The target is a TniQ family protein from Gammaproteobacteria, and the sequence used may represent a single domain of it. Its binding site is a largely helical surface, with a run of hydrophobic side chains bordered by charged and polar ones.

Target sequence: MRCFPVPYPDELIYSLVARAGIRSAITSSKQLLDEVYGDRKVIATIDLPSHLSSISEQLVNTGRFDVQQLIYEHTMFPIYAPFVDESIRVRAMERMEHCAKGSVHLMLGAPASIVKTSDDFCVCPACVAEQKQKFGESYWSRLWFLPSLPYCPEHGLLNKSTTSYHDSRHTYHACGRIQCQPFLCNHQNITAQRFAYLALMNPLMILVKIIKLRWIHILSYDQMVSRKINNQTTRCANSIFYTTLFTNSAPNYT

Starting sequence of the 66-residue minibinder: GRRMSRGDLEQAKSDLKSVIRQVKRLGQVDEEFRENVREIRQLFRRGFPDDREYFESLFDELDRLM

Backbone model:
Amino acid sequence: MRCFPVPYPDELIYSLVARAGIRSAITSSKQLLDEVYGDRKVIATIDLPSHLSSISEQLVNTGRFDVQQLIYEHTMFPIYAPFVDESIRVRAMERMEHCAKGSVHLMLGAPASIVKTSDDFCVCPACVAEQKQKFGESYWSRLWFLPSLPYCPEHGLLNKSTTSYHDSRHTYHACGRIQCQPFLCNHQNITAQRFAYLALMNPLMILVKIIKLRWIHILSYDQMVSRKINNQTTRCANSIFYTTLFTNSAPNYT
Amino acid sequence: GRRMSRGDLEQAKSDLKSVIRQVKRLGQVDEEFRENVREIRQLFRRGFPDDREYFESLFDELDRLM
């Protein structure tokens, strides 16, 4: 595809493809899929897209943006990755690179997470103002699709669309072309949202902190507690890890 | 300390190898990251005394990358 755009900081792949369509004046959803992927059956997925080898190929002339970089910097993969084994991580990345035969969401435990994503588009109006000032256009930031609460980490409550991104499975909607409005939020899980934000911004630090907390927990409790957590519910384990990350972390190891 | 299971040992190997792989990919770490690695190293010394030589070799590799 000629004139494929370069990703902005934290831009979702969904947003990048939507901008590519606008720049090339492509109004047909199927034509956009053909131009980007050579495959009209690709699903326009917000959080954990597949076919990323096609996106990396579109960007090859930049000398940047290999598939691993796209996964870690332009998808929601880093909020799930610390909770699965390395072998599962590698397999999930391979499926994201190519055609996703089988659900990447299932492999990463996304359906079992107590932290659920919204069906709606979300936008931070303050972030959009900054994006327009810095880059001349708005785009979908992965920071607005953190699970559990519709909060921008830097500015507060997000606006939401009435349009679900599930309503048009093959269509990429640009950020500036979806209307969003304020809504009331009675509760927020600030701990889970701050963890997810840190996972996106510094995935290596989050990985090492999760590992440290795992081994503090295992060494403080016998194998019976560890096995119960593994067998009972991933949701409970995820909640425990999120809560522990934001408490005092100076444990006694003697 | 209590003896770790075979599953615990395999999880510890996987955890440390994951850290090494990601440091190789990213290349840059800060002092907070190094402090967390040092704490994990101490945890593994206590939890896996029978495998100390194996884990210390991996931690030495990680130190060279940092």

The structures and outcomes described here are computed predictions that no experiment has verified.

The binder lays two helices against the target's L204, M205, L207, V208, I211 and W215. Helix 1 also reaches the target's Q68, Y72, E86, R89 and R214, while helix 2 meets K209 and K212. Each round alters the running best, initially the starting design. All substitutions are in the binder.

The A12V/Q22F variant is set against the running best, and its predicted binding is far inferior. Both positions lie in helix 1, where A12 rests on the target's W215 and Q22 on L207. The variant has no reliably modelled pose, so its contacts are unknown. Added bulk may disturb the fit, but neither substitution can be singled out.

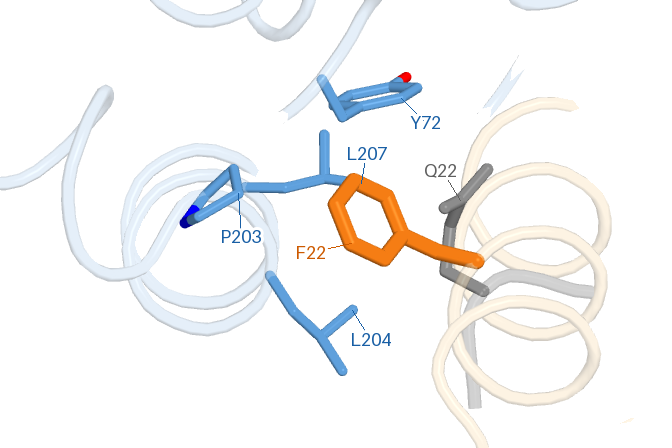
Q22F with target residues Y72, P203, L204 and L207; in close-ups the old side chain is gray, the new one orange and the target's residues blue. Throughout, dashed lines are the polar contacts of just the one model drawn; only those that persist from model to model count as bonds in the text.

Predicted binding strength for R3Q seems level with the running best. Neither arginine nor glutamine at this N-terminal loop position keeps a lasting contact with the target, which plausibly explains why the charge matters little. R3 stays.

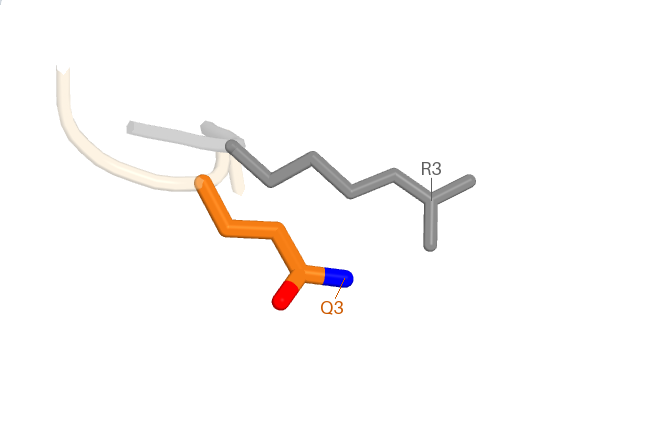
R3Q, with no target residue near enough to be drawn.

Q22P is predicted to be neutral for binding. The glutamine lies against the target's L207, whereas proline touches L204, and the binder's V19 and D30 pick up contacts with V208 and N202. Proline usually strains a helix, and these gains may offset that cost. The substitution is not kept.

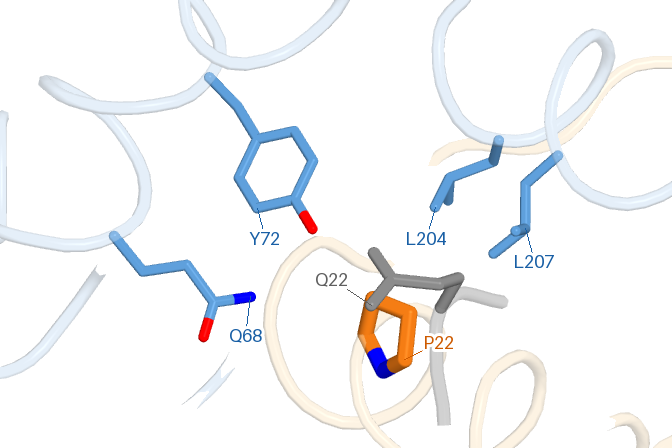
Q22P with target residues Q68, Y72, L204 and L207.

For R2N, computed affinity is similar to that of the running best. The loop residue R2 touches the target's D222, and the shorter asparagine finds no regular partner. That peripheral contact appears dispensable, and the starting design stands.

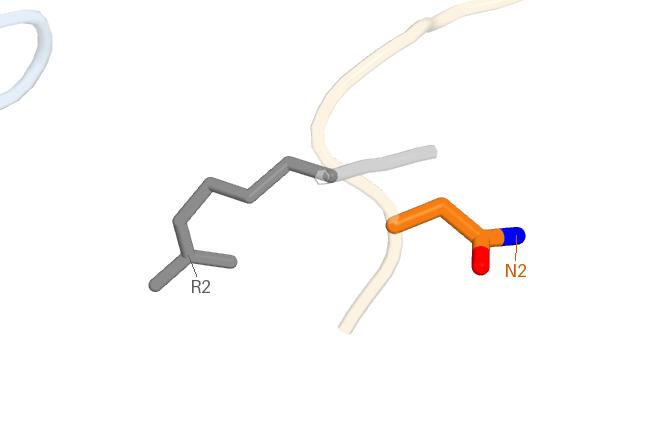
R2N, with the old binder laid onto the new pose and no target residue near enough to be drawn.

Set against the running best, I40L proves superior in predicted binding. In helix 2, isoleucine contacts the target's V208, I211 and K212; leucine keeps the latter two and trades V208 for W215. Leucine branches farther from the backbone, which may let it reach the indole ring, and it also suits a helix better. The binder's D30 gains a hydrogen bond to N202 as well. I40L is carried forward.

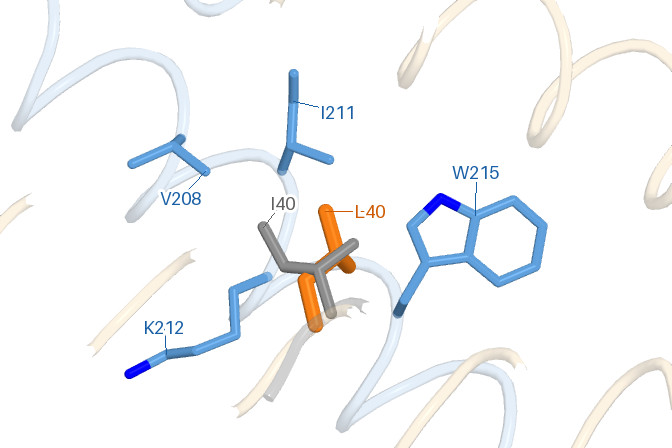
I40L with target residues V208, I211, K212 and W215.

Binding strength for S18T/F33Q is expected to be lower than for the running best. In helix 1, threonine keeps serine's contacts with the target's E86 and R89, adding a hydrogen bond to E86 and a contact with L207. In helix 2, F33 covers L204, M205 and V208, whereas glutamine retains only L204 and hydrogen-bonds to N202. Lost hydrophobic cover is a plausible cause, though the two effects cannot be separated.

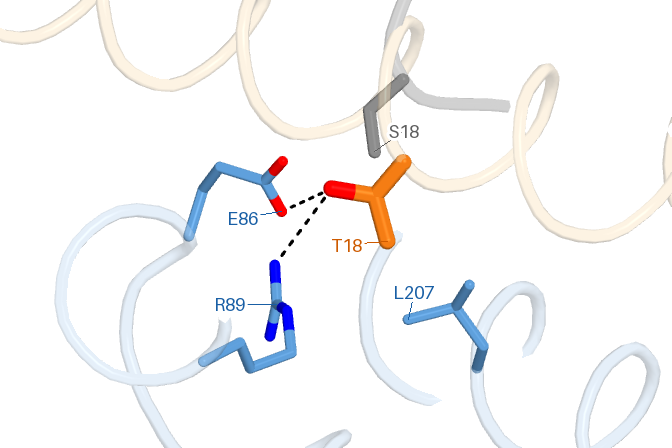
S18T with target residues E86, R89 and L207.

V19I/Q22L is favorable for predicted binding. V19 touches the target's V208, and the larger isoleucine also reaches I211. Where Q22 meets only L207, leucine nestles among Y72, L204 and L207. The binder's R25 also gains a salt bridge to D66. Helix 1 appears to fill the hydrophobic surface more completely, although the credit belongs to the pair. Both substitutions join I40L in the running best.

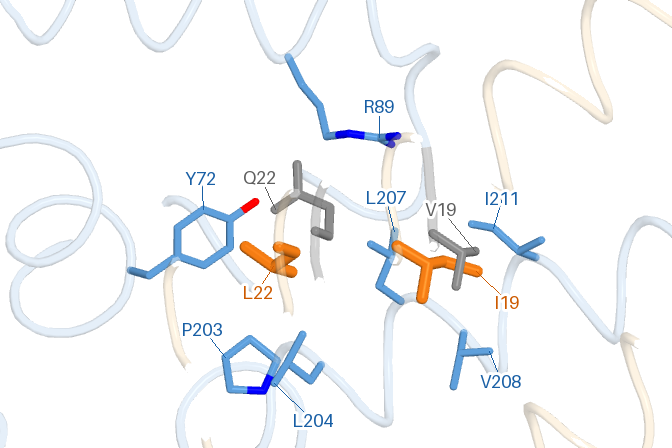
Q22L and V19I with target residues Y72, R89, P203, L204, L207, V208 and I211.

With S18K, computed affinity falls far below that of the running best. Serine sits against the target's E86. Lysine keeps that contact, touches L207 and hydrogen-bonds to the backbone of A81 and V84, but it brings a positive charge close to R89, as the binder's R21 now does too. The binder's L22 also leaves L204. Repulsion and crowding probably outweigh the new bonds.

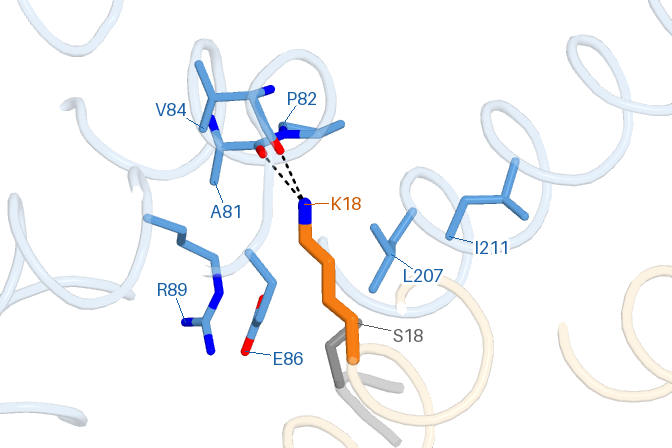
S18K with target residues A81, V84, E86, R89 and L207.

L22E, compared with the running best, shows inferior predicted binding. Glutamate still touches the target's L207 and hydrogen-bonds to Y72, but it gives up leucine's packing against Y72 and L204 and puts a negative charge near E86. The salt bridge from the binder's R25 to D66 also disappears. An acid seems poorly suited to this mostly nonpolar recess.

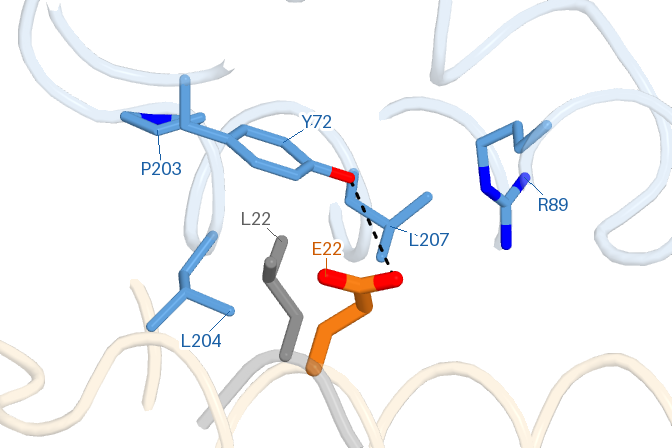
L22E with target residues Y72, R89, P203, L204 and L207.

Modelled binding for N36T/F44A seems weaker than for the running best. In helix 2, N36 lies against the target's V208, K209 and K212 and hydrogen-bonds to K212, while threonine retains only V208. F44 rests on W215, which alanine scarcely reaches, and the binder's D8 and Q11 lose their hold on that ring too. Either substitution, or both, could account for the decline.

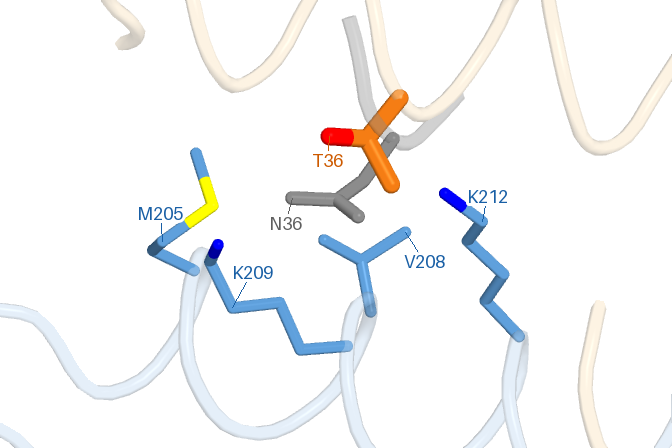
N36T with target residues M205, V208, K209 and K212.

R2M is neutral for computed binding. In the running best, R2 touches the target's Q223, and methionine adds L219. As with asparagine, the identity of this presumably mobile loop residue seems to matter little. R2 is retained.

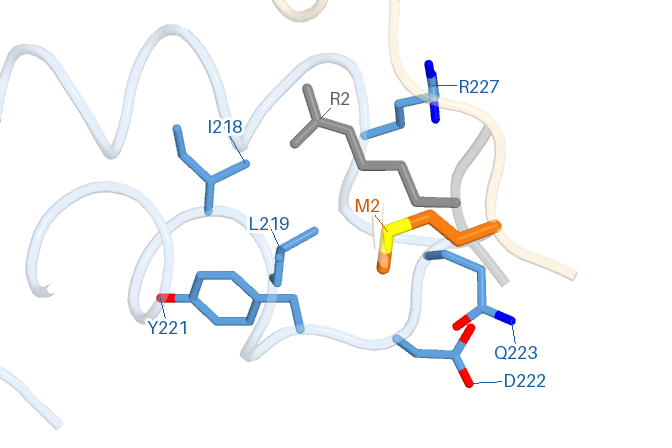
R2M with target residues L219, D222 and Q223.

For L40N, predicted affinity is lower than that of the running best. Asparagine hydrogen-bonds to the backbone of the target's V208 and K212 and still touches K212, but it loses leucine's contacts with I211 and W215. Helical backbone groups are generally hydrogen-bonded already, so the new bonds probably repay little of the lost packing.

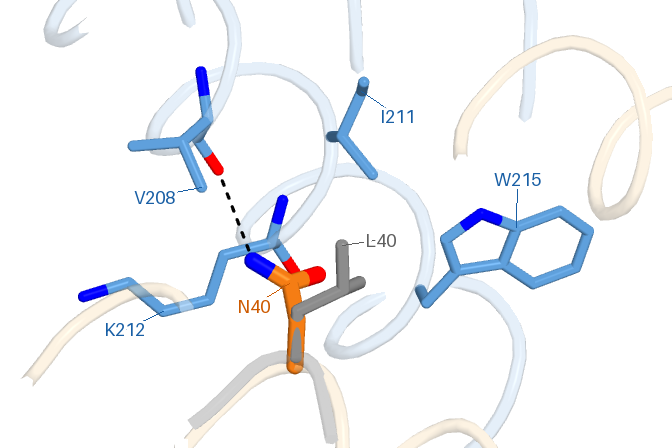
L40N with target residues V208, I211, K212 and W215.

When L40D is set against the running best, its predicted binding is far inferior. In place of leucine's close fit, aspartate only grazes the target's V208, I211 and K212, and it forms no salt bridge with the lysine. The penalty exceeds that of the similarly sized asparagine, consistent with the cost of stripping water from a charge in hydrophobic surroundings.

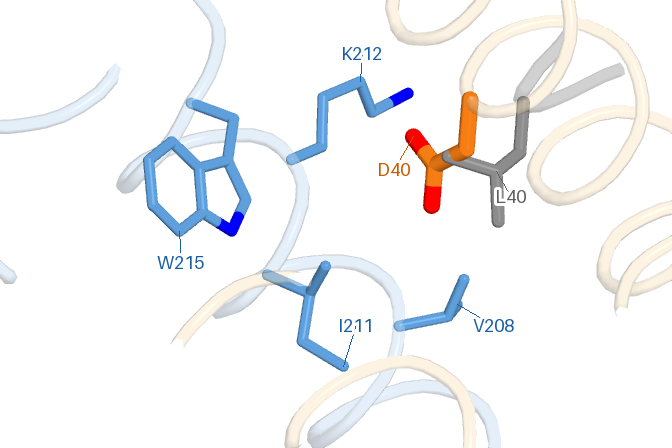
L40D with target residues V208, I211, K212 and W215.

Predicted binding strength for S18A seems higher than for the running best. Alanine lies against the target's E86 just as serine does, so the contacts do not explain the gain. Alanine may stabilize helix 1, and it removes a hydroxyl that has no hydrogen bond to the target in the running best. S18A is carried forward.

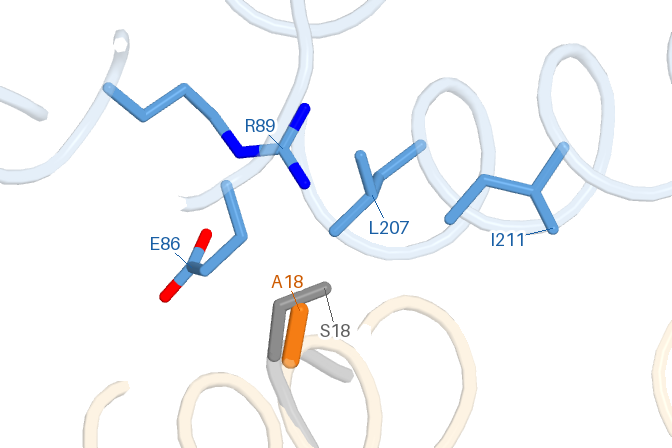
S18A with target residues E86, R89, L207 and I211.

D30Y is predicted to be strongly unfavorable for binding. D30 lies in the loop between helices 1 and 2 and hydrogen-bonds to the target's N202. With tyrosine, the complex cannot be modelled with confidence. The ring may crowd the target or unsettle the loop, but no contacts are available to tell.

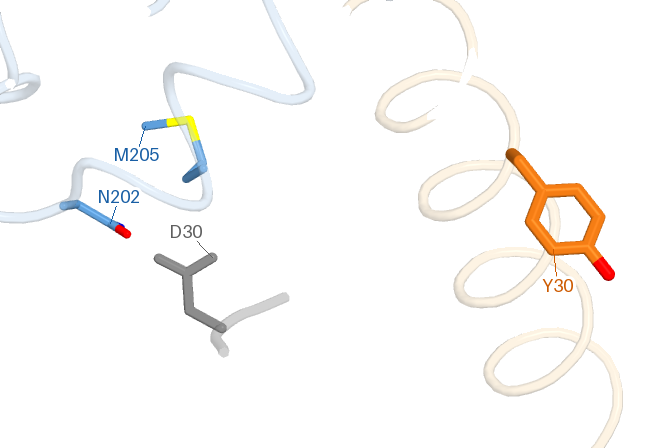
D30Y with target residues N202 and M205, the variant laid onto the earlier design's pose.

For R25H/F33R, expected affinity is much lower than that of the running best. In helix 1, histidine preserves arginine's packing and hydrogen bond with the target's Q68 and adds a bond to the backbone of Q69, but it loses the salt bridge to D66. At position 33, arginine keeps L204 and M205, gives up V208 and sets a charge on a hydrophobic patch. Both substitutions could contribute.

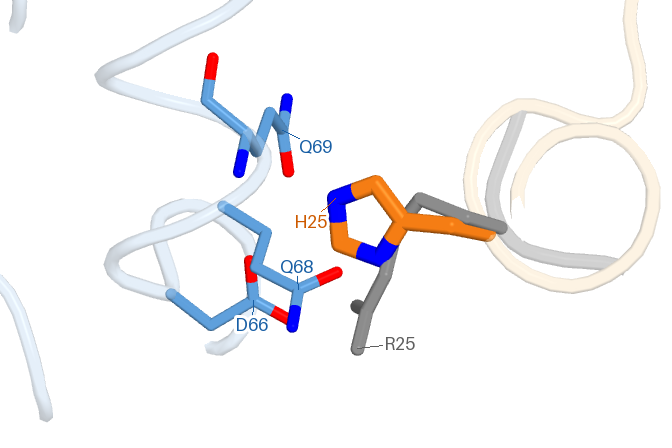
R25H with target residues D66, Q68 and Q69.

The A18F variant, weighed against the running best, is far inferior in modelled binding. Alanine touches only the target's E86, while phenylalanine also reaches R89, V90 and L207. The binder's L22, however, loses L207. The ring seems to intrude on a neighbor's packing while pressing against charged groups. Together with the lysine and alanine results, this suggests that position 18 has little room.

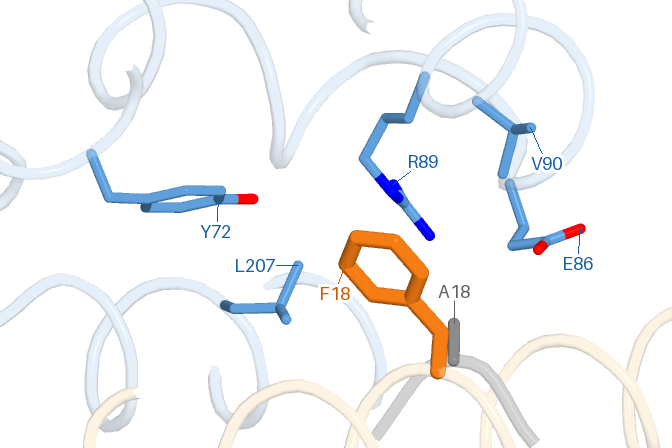
A18F with target residues E86, R89, V90 and L207.

Computed binding strength for E39G seems level with the running best. In helix 2, E39 lies against the target's K212 and forms a salt bridge with it, whereas glycine hardly makes contact. The binder's Q11 gains a hydrogen bond to D85. The bridge may be worth little because water competes for it, or the new bond may compensate. E39 stays.

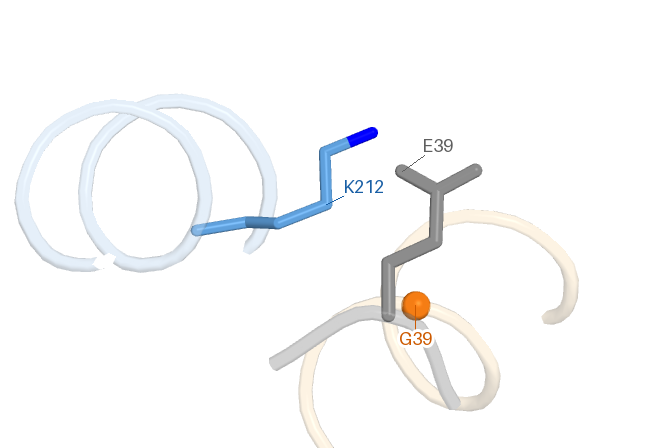
E39G with target residue K212.

The best design overall carries S18A/V19I/Q22L/I40L. It has a confidently modelled interface and is predicted to bind far better than the starting design.

Final sequence: GRRMSRGDLEQAKSDLKAIIRLVKRLGQVDEEFRENVRELRQLFRRGFPDDREYFESLFDELDRLM

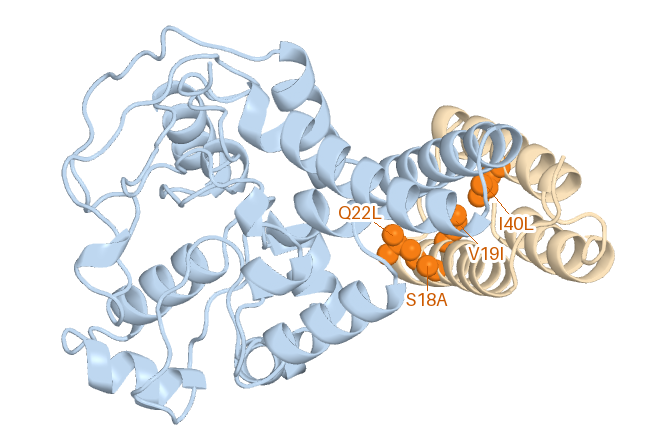
The whole final complex, with the target pale blue, the binder pale orange and the side chains that differ from the start as orange spheres.

Against this target, the predictions favor well-fitted hydrophobic side chains along the surface from L204 to W215. The clearest case is leucine at binder position 40, against I211, K212 and W215. Isoleucine at 19 and leucine at 22, favored as a pair, cover V208, I211, Y72, L204 and L207. The binder's F33 and F44 complete this surface, although they are only ever replaced alongside other residues. Position 18, beside the target's E86 and R89, does best with a small alanine.

At the rim, the predictions favor keeping the binder's D30 opposite N202 and, less certainly, R25 opposite D66 and N36 opposite K212. The binder's D15 bonds to R214 and W215 but is untested, while positions 2, 3 and 39 tolerate the changes tried. The predictions disfavor short polar or acidic side chains at 40, an acid at 22, a long cation or aromatic ring at 18, and tyrosine at 30. Extra hydrogen bonds or contacts appear to be a poor trade when they disturb the central hydrophobic packing.